An arginine on a strand of the Yersiniaceae tail fiber assembly protein stands out in this binding site, offering a positive charge and several hydrogen-bond donors. Much of the rest of the site is nonpolar, formed by methionines, prolines, isoleucines and aromatic rings.

Target sequence: MDYMFNAKNASFYPLVMKEDYEASGTWPADGVLVDEDVFKTFIGQAPPGKMRGADEKGYPAWVDIPPPPPPTHEQRVSSAGYQREQWLTKAGLTIGPLQDAVDLDIATEEERTRLTEWKQFRVAVYRIAPTLAPDIDWPEPPRGFE

Starting minibinder, 92 residues: SEEELKKLMDLTKDIFSNVVLNRLIYEEGMSEEDAKKIAEEKAEEFYKSMEKIAKKYPEESSLIILVMKSQAKQEFKVQARKYGLDPSAFNN

Backbone model:
């Protein structure tokens, strides 16, 4: 099966689906035609430090991974908010069993220490204001997070 | 085989769901709760489109779905670099 390759987004478009892509206005009319062997090569695992891109003629090629564009302020705030929620969830899952052990009076001294450290971490994370991104002073997770 | 195609479609749906989720959270500022709900809905719609393709192109479906997987995976890797996510998720 043959494919059209669009150098602009480094993506393959099966020729058998041309009419479907044209109906949605997404067919890459200025792309290059490649065969199934080329397709299978470049949808596979890239060499280390490489990603799928295009050569000067618009054909598939392995290219150096470019630096990502910097996120906008709104994207940084959103990322910080999500990171905060991930930490709060992980802290809760870690604290739960430790608190149960303390409540049942079977906690070891190590478990009591870990419980205190994770509670302190969770409070610190809870107090993070994502709107201050990128100027956020993230607390360091407890050592048991190794 | 039909079982292998279903596995490929399920994996492709999961990658697509994650790409949508990341866009809604990191680019559009949506809450995690709302973004998860929308990502699940979009993922189910995407799965139905894959079923439609499998019926319309029964002999080509594995390669066509592989194209869709590759596109979603590349988009995820861009997001992972941009937002500091684990880029090795969905390596298989």
């Amino acid at each position: 099966m043959d494919y059209m390759f669009n150098a602009k987004n480094a993506s393959f478009y099966p020729l058998v689906m041309k009419e479907d892509y044209e109906a949605s206005g997404t067919w890459p009319a200025d792309g290059v035609l490649v065969d199934e062997d080329v397709f299978k090569t470049f949808i596979g695992q890239a060499p280390p430090g490489k990603m799928r891109g295009a050569d000067e003629k618009g054909y598939p090629a392995w290219v150096d991974i470019p630096p990502p564009p910097p996120p906008t302020h709104e994207q940084r705030v959103s990322s910080a908010g999500y990171q905060r929620e991930q930490w709060l969830t992980k802290a809760g899952l870690t604290i739960g069993p430790l608190q149960d052990a303390v409540d049942l009076d079977i906690a070891t001294e190590e478990e009591r220490t870990r419980l205190t450290e994770w509670k302190q971490f969770r409070v610190a994370v809870y107090r993070i204001a994502p709107t201050l991104a990128p100027d956020i002073d993230w607390p360091e997770p407890p050592r048991g997070f190794e | 085989s039909e079982e292998e195609l279903k596995k490929l479609m399920d994996l492709t749906k999961d990658i697509f769901s994650n790409v949508v989720l990341n866009r809604l959270i990191y680019e559009e500022g949506m809450s995690e709760e709302d973004a998860k709900k929308i990502a699940e809905e979009k993922a189910e719609e995407f799965y139905k489109s894959m079923e439609k393709i499998a019926k319309k192109y029964p002999e080509e479906s594995s390669l066509i779905i592989l194209v869709m997987k590759s596109q979603a995976k590349q988009e995820f890797k861009v997001q992972a670099r941009k937002y500091g996510l684990d880029p090795s998720a969905f390596n298989n």

All structures and outcomes here come from computation, and none has been tested in the laboratory. Each trial makes replacements in the binder and is compared with the best design so far.

At the start, the binder's third helix supplies most of the interface. It lies against target Pro14, Met17, Phe39 and Ile43 and hydrogen-bonds to that arginine, Arg52.

## Trial 1: Tyr26Ile

Tyr26Ile leaves predicted binding about the same. The tyrosine, in the first helix, rests against target Tyr82, while isoleucine finds no lasting partner. The aromatic contact appears dispensable, and the starting design stays.

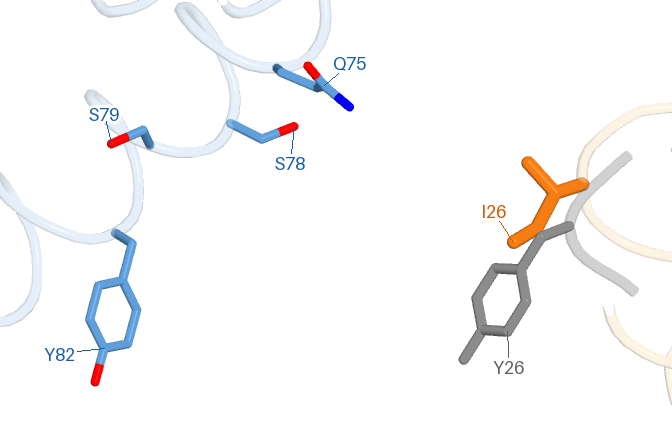
Tyr26Ile, with the old side chain in gray, the new one in orange, and target Gln75, Ser78, Ser79 and Tyr82 in blue. In every panel, a dashed line is a polar contact in that particular model; some don't hold up in repeat predictions, and the text doesn't count them.

## Trial 2: Lys82Leu

Lys82Leu ranks level with the start and is not kept. Late in the third helix, lysine touches target Pro69, and leucine reaches Pro68 as well. A nonpolar side chain suits proline rings, but the added contact brings no evident benefit.

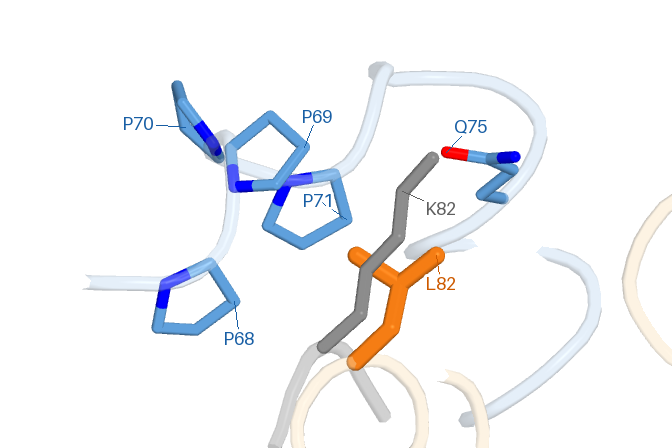
Lys82Leu beside target Pro68, Pro69, Pro70 and Pro71.

## Trial 3: Ile64Trp + Gln74Tyr

With Ile64Trp + Gln74Tyr, predicted binding is far weaker. On the third helix, Ile64 sits against target Pro14 and Met17, and Gln74 hydrogen-bonds to target Arg52. The variant cannot be placed reliably on the target. The large rings may crowd the interface, but neither can be blamed alone.

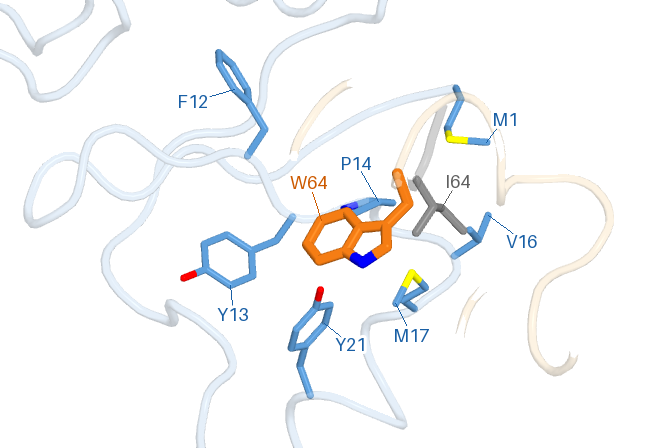
Ile64Trp among target Phe12, Pro14, Val16 and Met17.

## Trial 4: Leu66Phe

Leu66Phe makes little difference to the ranking and is set aside. Both side chains lean from the third helix onto target Ile43. Nearby contacts rearrange, but the ring seems to do much the same job as leucine.

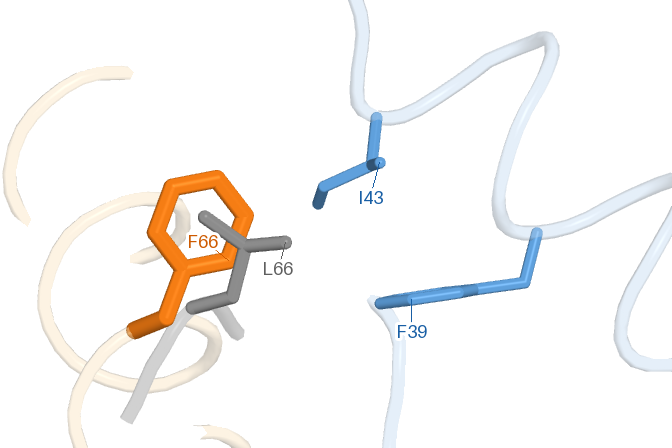
Leu66Phe with target Phe39 and Ile43.

## Trial 5: Tyr57Lys

Tyr57Lys is predicted to weaken binding. From the loop before the third helix, tyrosine covers target Val16 and Met17 and hydrogen-bonds to Asp20. Lysine could in principle pair with that aspartate, yet no dependable bound arrangement emerges. A flexible, charged chain is probably a poor substitute for the broad ring.

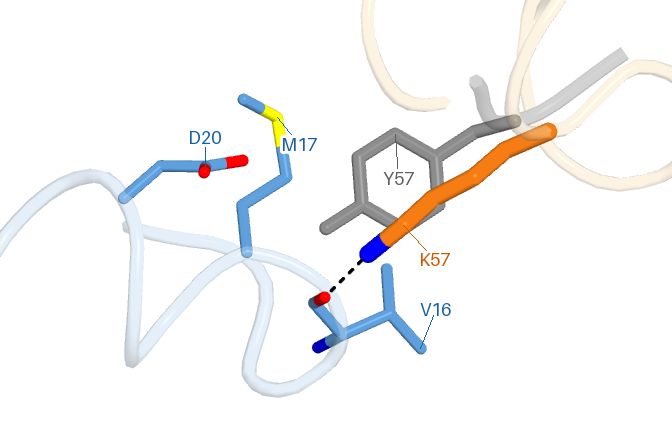
Tyr57Lys near target Val16, Met17 and Asp20.

## Trial 6: Val67Trp + Gln74Phe

Val67Trp + Gln74Phe ranks about the same as the start. Midway along the third helix, valine contacts target Tyr3, Pro14 and Phe39. Tryptophan keeps Phe39 and reaches target Ser11, Phe12, Ile43 and Arg52, while the new phenylalanine meets target Met51. Binder positions 70 and 74 both lose their hydrogen bonds to Arg52, so gains and losses may cancel. Neither replacement is kept.

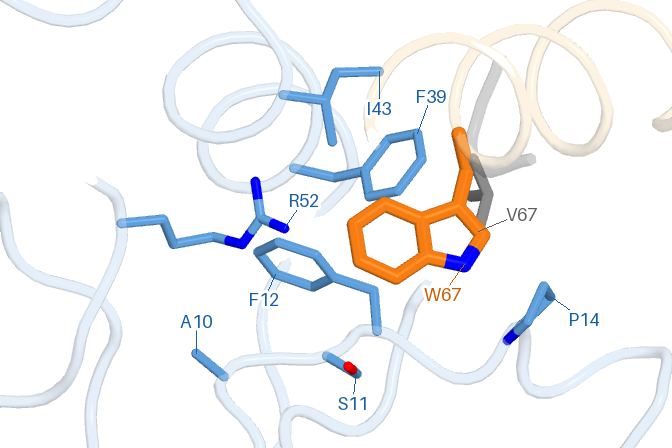
Val67Trp among target Ser11, Phe12, Pro14, Phe39, Ile43 and Arg52.

## Trial 7: Lys82Glu

Lys82Glu has no appreciable effect on predicted binding and is dropped. Glutamate gives up lysine's contact with target Pro69 and only grazes Gln75. Since positive, nonpolar and negative side chains rank alike here, the position probably contributes little.

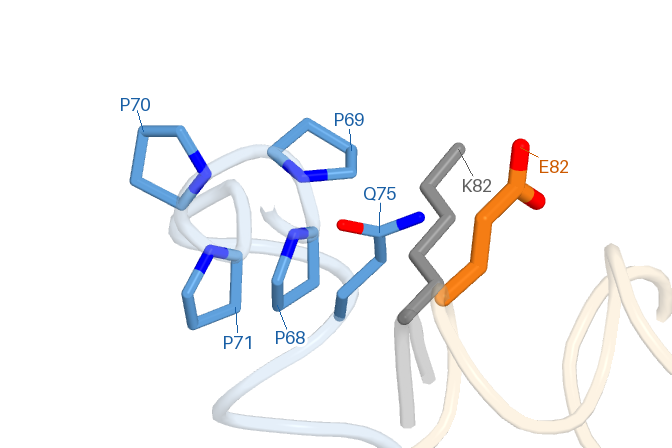
Lys82Glu beside target Pro68 through Pro71 and Gln75.

## Trial 8: Val67Ala

Val67Ala ranks better and becomes the best design so far. Of valine's target partners, Tyr3, Pro14 and Phe39, alanine retains only Phe39. Elsewhere, binder Leu63 gains target Phe39 and Lys40, and binder Gln74 meets target Met51 while losing a hydrogen bond to the Arg52 side chain.

Valine branches right beside the backbone, and removing that branch may let the helix settle more comfortably. Alanine also favors helices more than valine does. A residue can lose contacts of its own while the design improves.

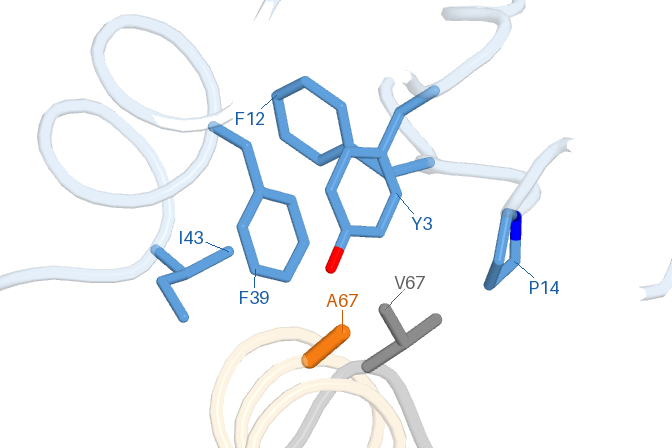
Val67Ala with target Tyr3, Phe12, Pro14, Phe39 and Ile43.

## Trial 9: Ser70Trp + Gln71Lys

Ser70Trp + Gln71Lys is much less likely to bind, by the model. Both original third-helix residues hydrogen-bond to target Arg52. The serine also bonds to the backbone of target Ile43, and the glutamine to target Ser11. The variant has no trustworthy placement. Tryptophan may be too bulky and lysine may repel the arginine, but their effects cannot be separated.

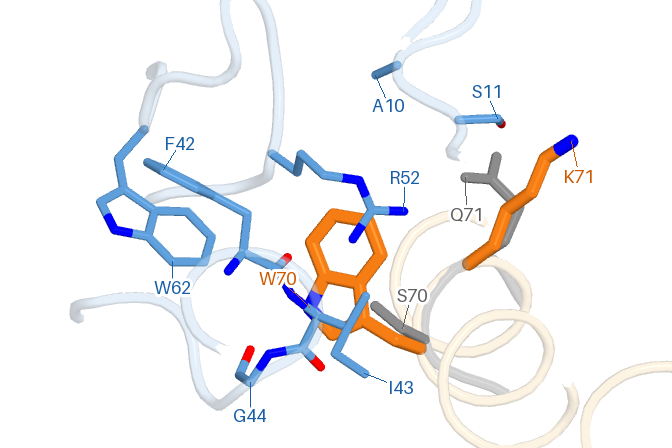
Ser70Trp + Gln71Lys laid onto the earlier design's pose, near target Ser11, Ile43 and Arg52.

## Trial 10: Lys77Gln

Predicted binding holds steady with Lys77Gln, which is not adopted in this trial. The third-helix lysine only brushes target Ala46 and Lys50, and glutamine makes no persistent contact, so there seems little to lose.

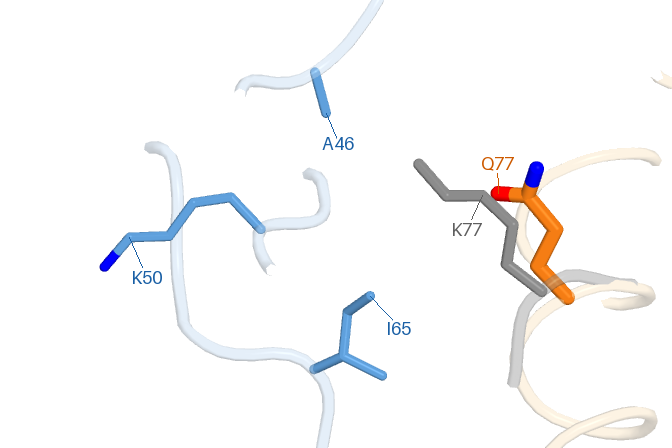
Lys77Gln near target Ala46, Lys50 and Ile65.

## Trial 11: Leu66Tyr

Leu66Tyr ranks alongside the best design so far without displacing it. Tyrosine lies more fully against target Ile43 than leucine now does, but binder Leu63 loses target Met1 and Glu36. As with phenylalanine, a ring is tolerated here without a clear advantage.

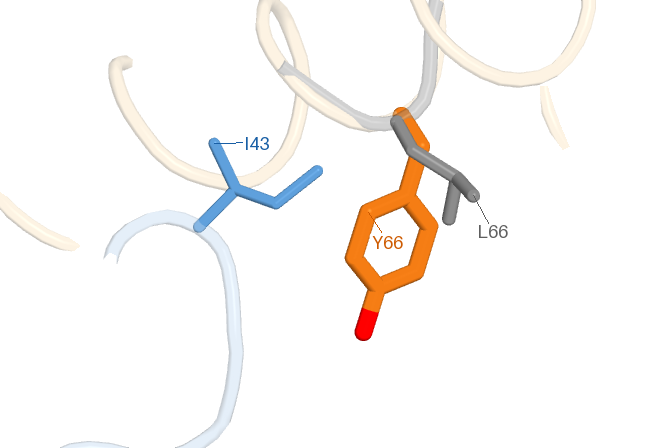
Leu66Tyr beside target Ile43.

## Trial 12: Lys56Ser

Lys56Ser leaves the ranking essentially unchanged, so lysine stays. At the end of the second helix it forms a salt bridge with target Asp20, whereas serine has no regular partner. Salt bridges often add little when water can solvate both charges, which may be the case here.

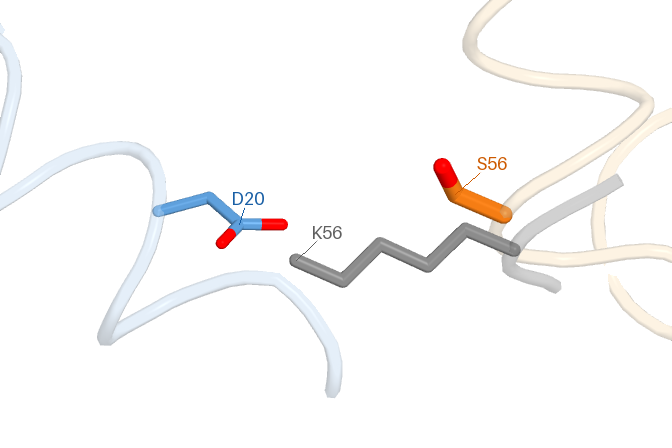
Lys56Ser with target Asp20.

## Trial 13: Gln74Asp

Gln74Asp is about as likely to bind, by the model, and is not carried forward. Glutamine touches target Met51 and Arg52 and bonds to the arginine's backbone. Aspartate forms a salt bridge with Arg52 instead. The binder shifts, gaining contacts with target Gln75 and Tyr82, while its Leu63 leaves target Phe39 and Lys40. The changes appear to balance.

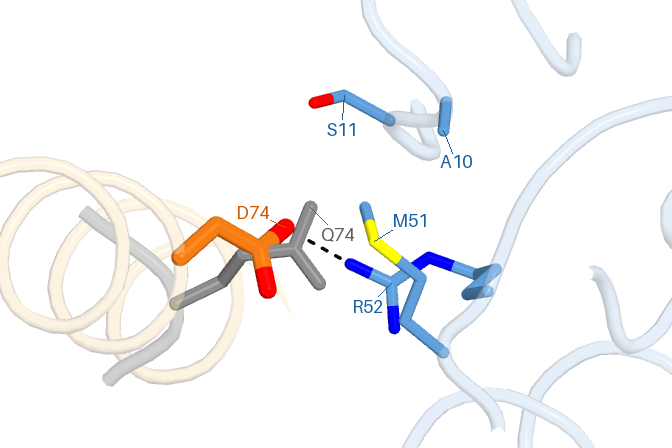
Gln74Asp among target Ala10, Ser11, Met51 and Arg52.

## Trial 14: Tyr57Ser

Tyr57Ser ranks worse. Serine merely skims target Met1 and Val16, giving up tyrosine's contact with Met17 and its hydrogen bond to Asp20. Binder Ile64 also loses target Met17, and a new salt bridge from binder Lys52 to Asp20 does not appear to compensate. Together with Tyr57Lys, this suggests that the tyrosine's combination of ring and hydroxyl matters.

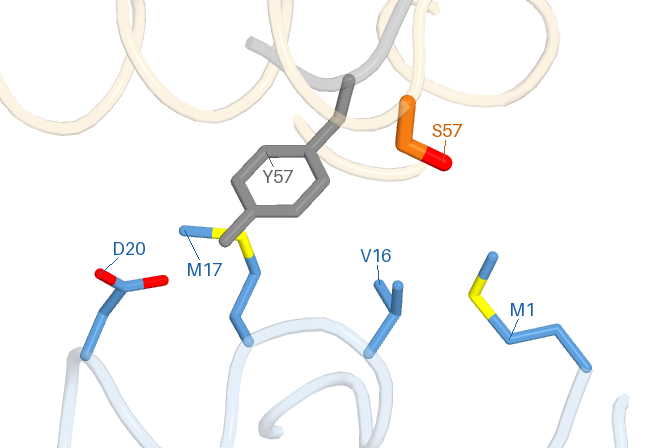
Tyr57Ser near target Met1, Val16, Met17 and Asp20.

## Trial 15: Gln71Glu

Gln71Glu is predicted to strengthen binding and joins Val67Ala in the best design so far. Glutamine hydrogen-bonds to target Ser11 and Arg52, while glutamate simply rests against Ser11. Binder Leu66 gains target Phe39, Ala67 gains target Pro14, and the backbone of binder Ser70 bonds to Arg52, although binder Leu63 and Gln74 lose some contacts.

A negative charge near the arginine could help, but no salt bridge appears, and the contacts do not clearly explain the gain.

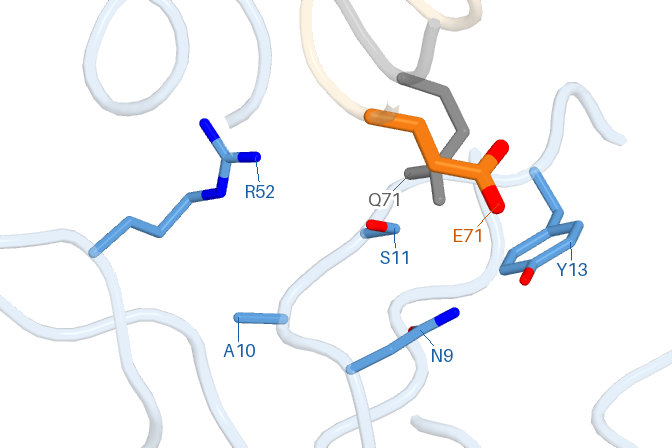
Gln71Glu with target Asn9, Ala10, Ser11, Tyr13 and Arg52.

## Trial 16: Ile64Met

Ile64Met gives weaker predicted binding. Methionine touches the same target residues as isoleucine, Pro14 and Met17, but the binder moves. Among other changes, its Ile53 loses target Met17 and its Leu63 loses target Met1. Isoleucine's compact shape may seat the helix better than a longer, flexible chain does.

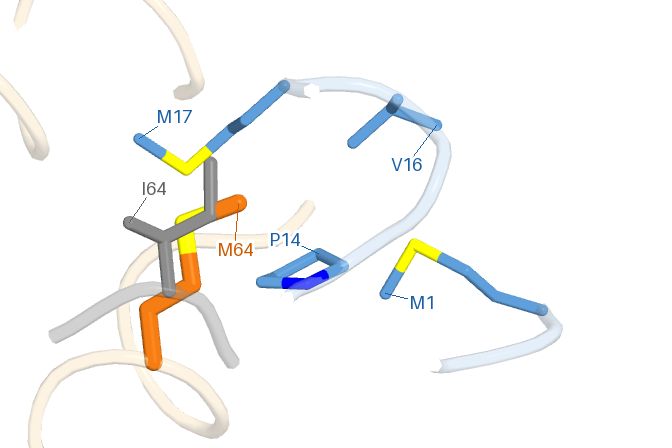
Ile64Met among target Met1, Pro14, Val16 and Met17.

## Trial 17: Ala67Ile + Arg81Phe

Ala67Ile + Arg81Phe ranks worse. Isoleucine adds target Tyr3 and Phe12 to alanine's partners, Pro14 and Phe39. Farther along the helix, phenylalanine meets target Ile65 where arginine touched Pro66. The binder shifts, and its Ile53, Tyr57 and Ile64 lose target Met17, Val16 and Pro14, respectively. A penalty for branching at position 67 would fit the valine result, but Arg81Phe may also be responsible.

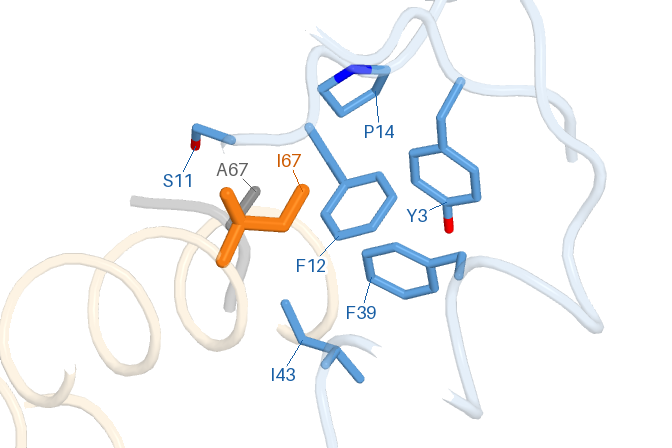
Ala67Ile with target Tyr3, Phe12, Pro14 and Phe39.

## Trial 18: Lys56Pro

Lys56Pro is predicted to weaken binding sharply. The salt bridge to target Asp20 disappears, but serine lost it too without a penalty. A likelier cause is proline's constrained backbone, which may distort the end of the second helix and the loop carrying binder Tyr57.

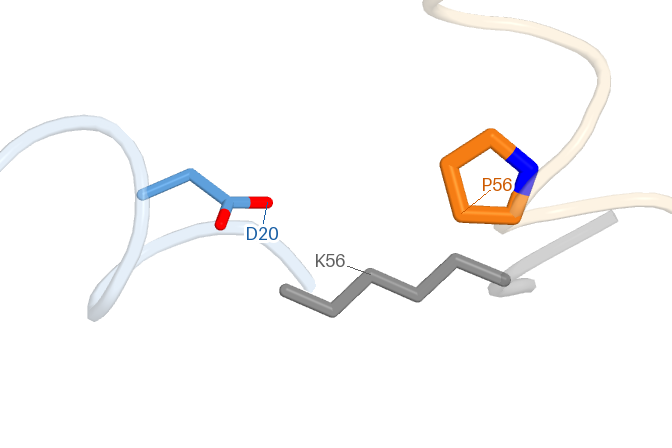
Lys56Pro beside target Asp20.

## Trial 19: Glu71Asn + Lys77Gln

Glu71Asn + Lys77Gln ranks far better, and both replacements are kept. Asparagine retains the contact with target Ser11 and adds a hydrogen bond to the backbone of target Phe12. Binder Met68 gains target Met17, and binder Gln74 gains target Ala10 and Arg52.

Position 77 has no stable contact before or after, and Lys77Gln alone was neutral in an earlier design. Asparagine is therefore the likely source of the gain, perhaps because its short amide fits closely against the target strand.

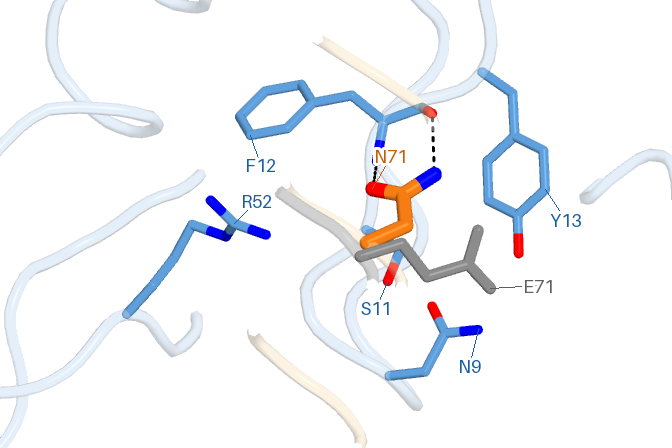
Glu71Asn near target Asn9, Ser11, Phe12, Tyr13 and Arg52.

## What the predictions favor

The best design overall carries Val67Ala + Gln71Asn + Lys77Gln relative to the start. It ranks far better than the start, and its interface is predicted with confidence.

Final sequence: SEEELKKLMDLTKDIFSNVVLNRLIYEEGMSEEDAKKIAEEKAEEFYKSMEKIAKKYPEESSLIILAMKSNAKQEFQVQARKYGLDPSAFNN

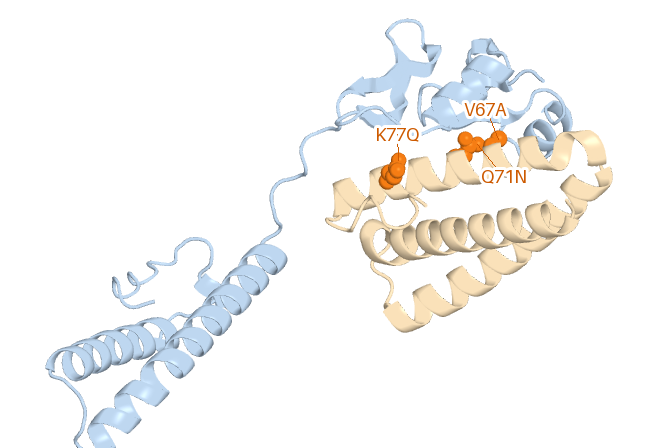
The whole final complex, with the target in pale blue, the binder in pale orange, and side chains that differ from the start as orange spheres.

The predictions favor a helix with compact nonpolar side chains facing target Pro14, Met17 and Phe39: isoleucine at binder position 64 and alanine at 67. In the preceding loop, they favor tyrosine at 57, covering target Val16 and Met17 while bonding to Asp20.

The polar part of the site appears to suit short hydrogen-bonding residues. Binder Ser70 engages target Arg52, and binder Asn71 reaches the backbone of target Phe12. Binder Gln74 also bonds to Arg52, though aspartate ranks similarly there. Binder positions 26, 66, 77 and 82 tolerate the replacements tried, and 56 accepts serine.

The predictions argue against proline at binder position 56, lysine or serine at 57, and methionine at 64. Valine at 67 ranks below alanine. Ile64Trp + Gln74Tyr, Ser70Trp + Gln71Lys and Ala67Ile + Arg81Phe are also disfavored, though only as pairs. Across these variants, predicted binding seems to depend more on shape and well-placed hydrogen bonds than on added bulk.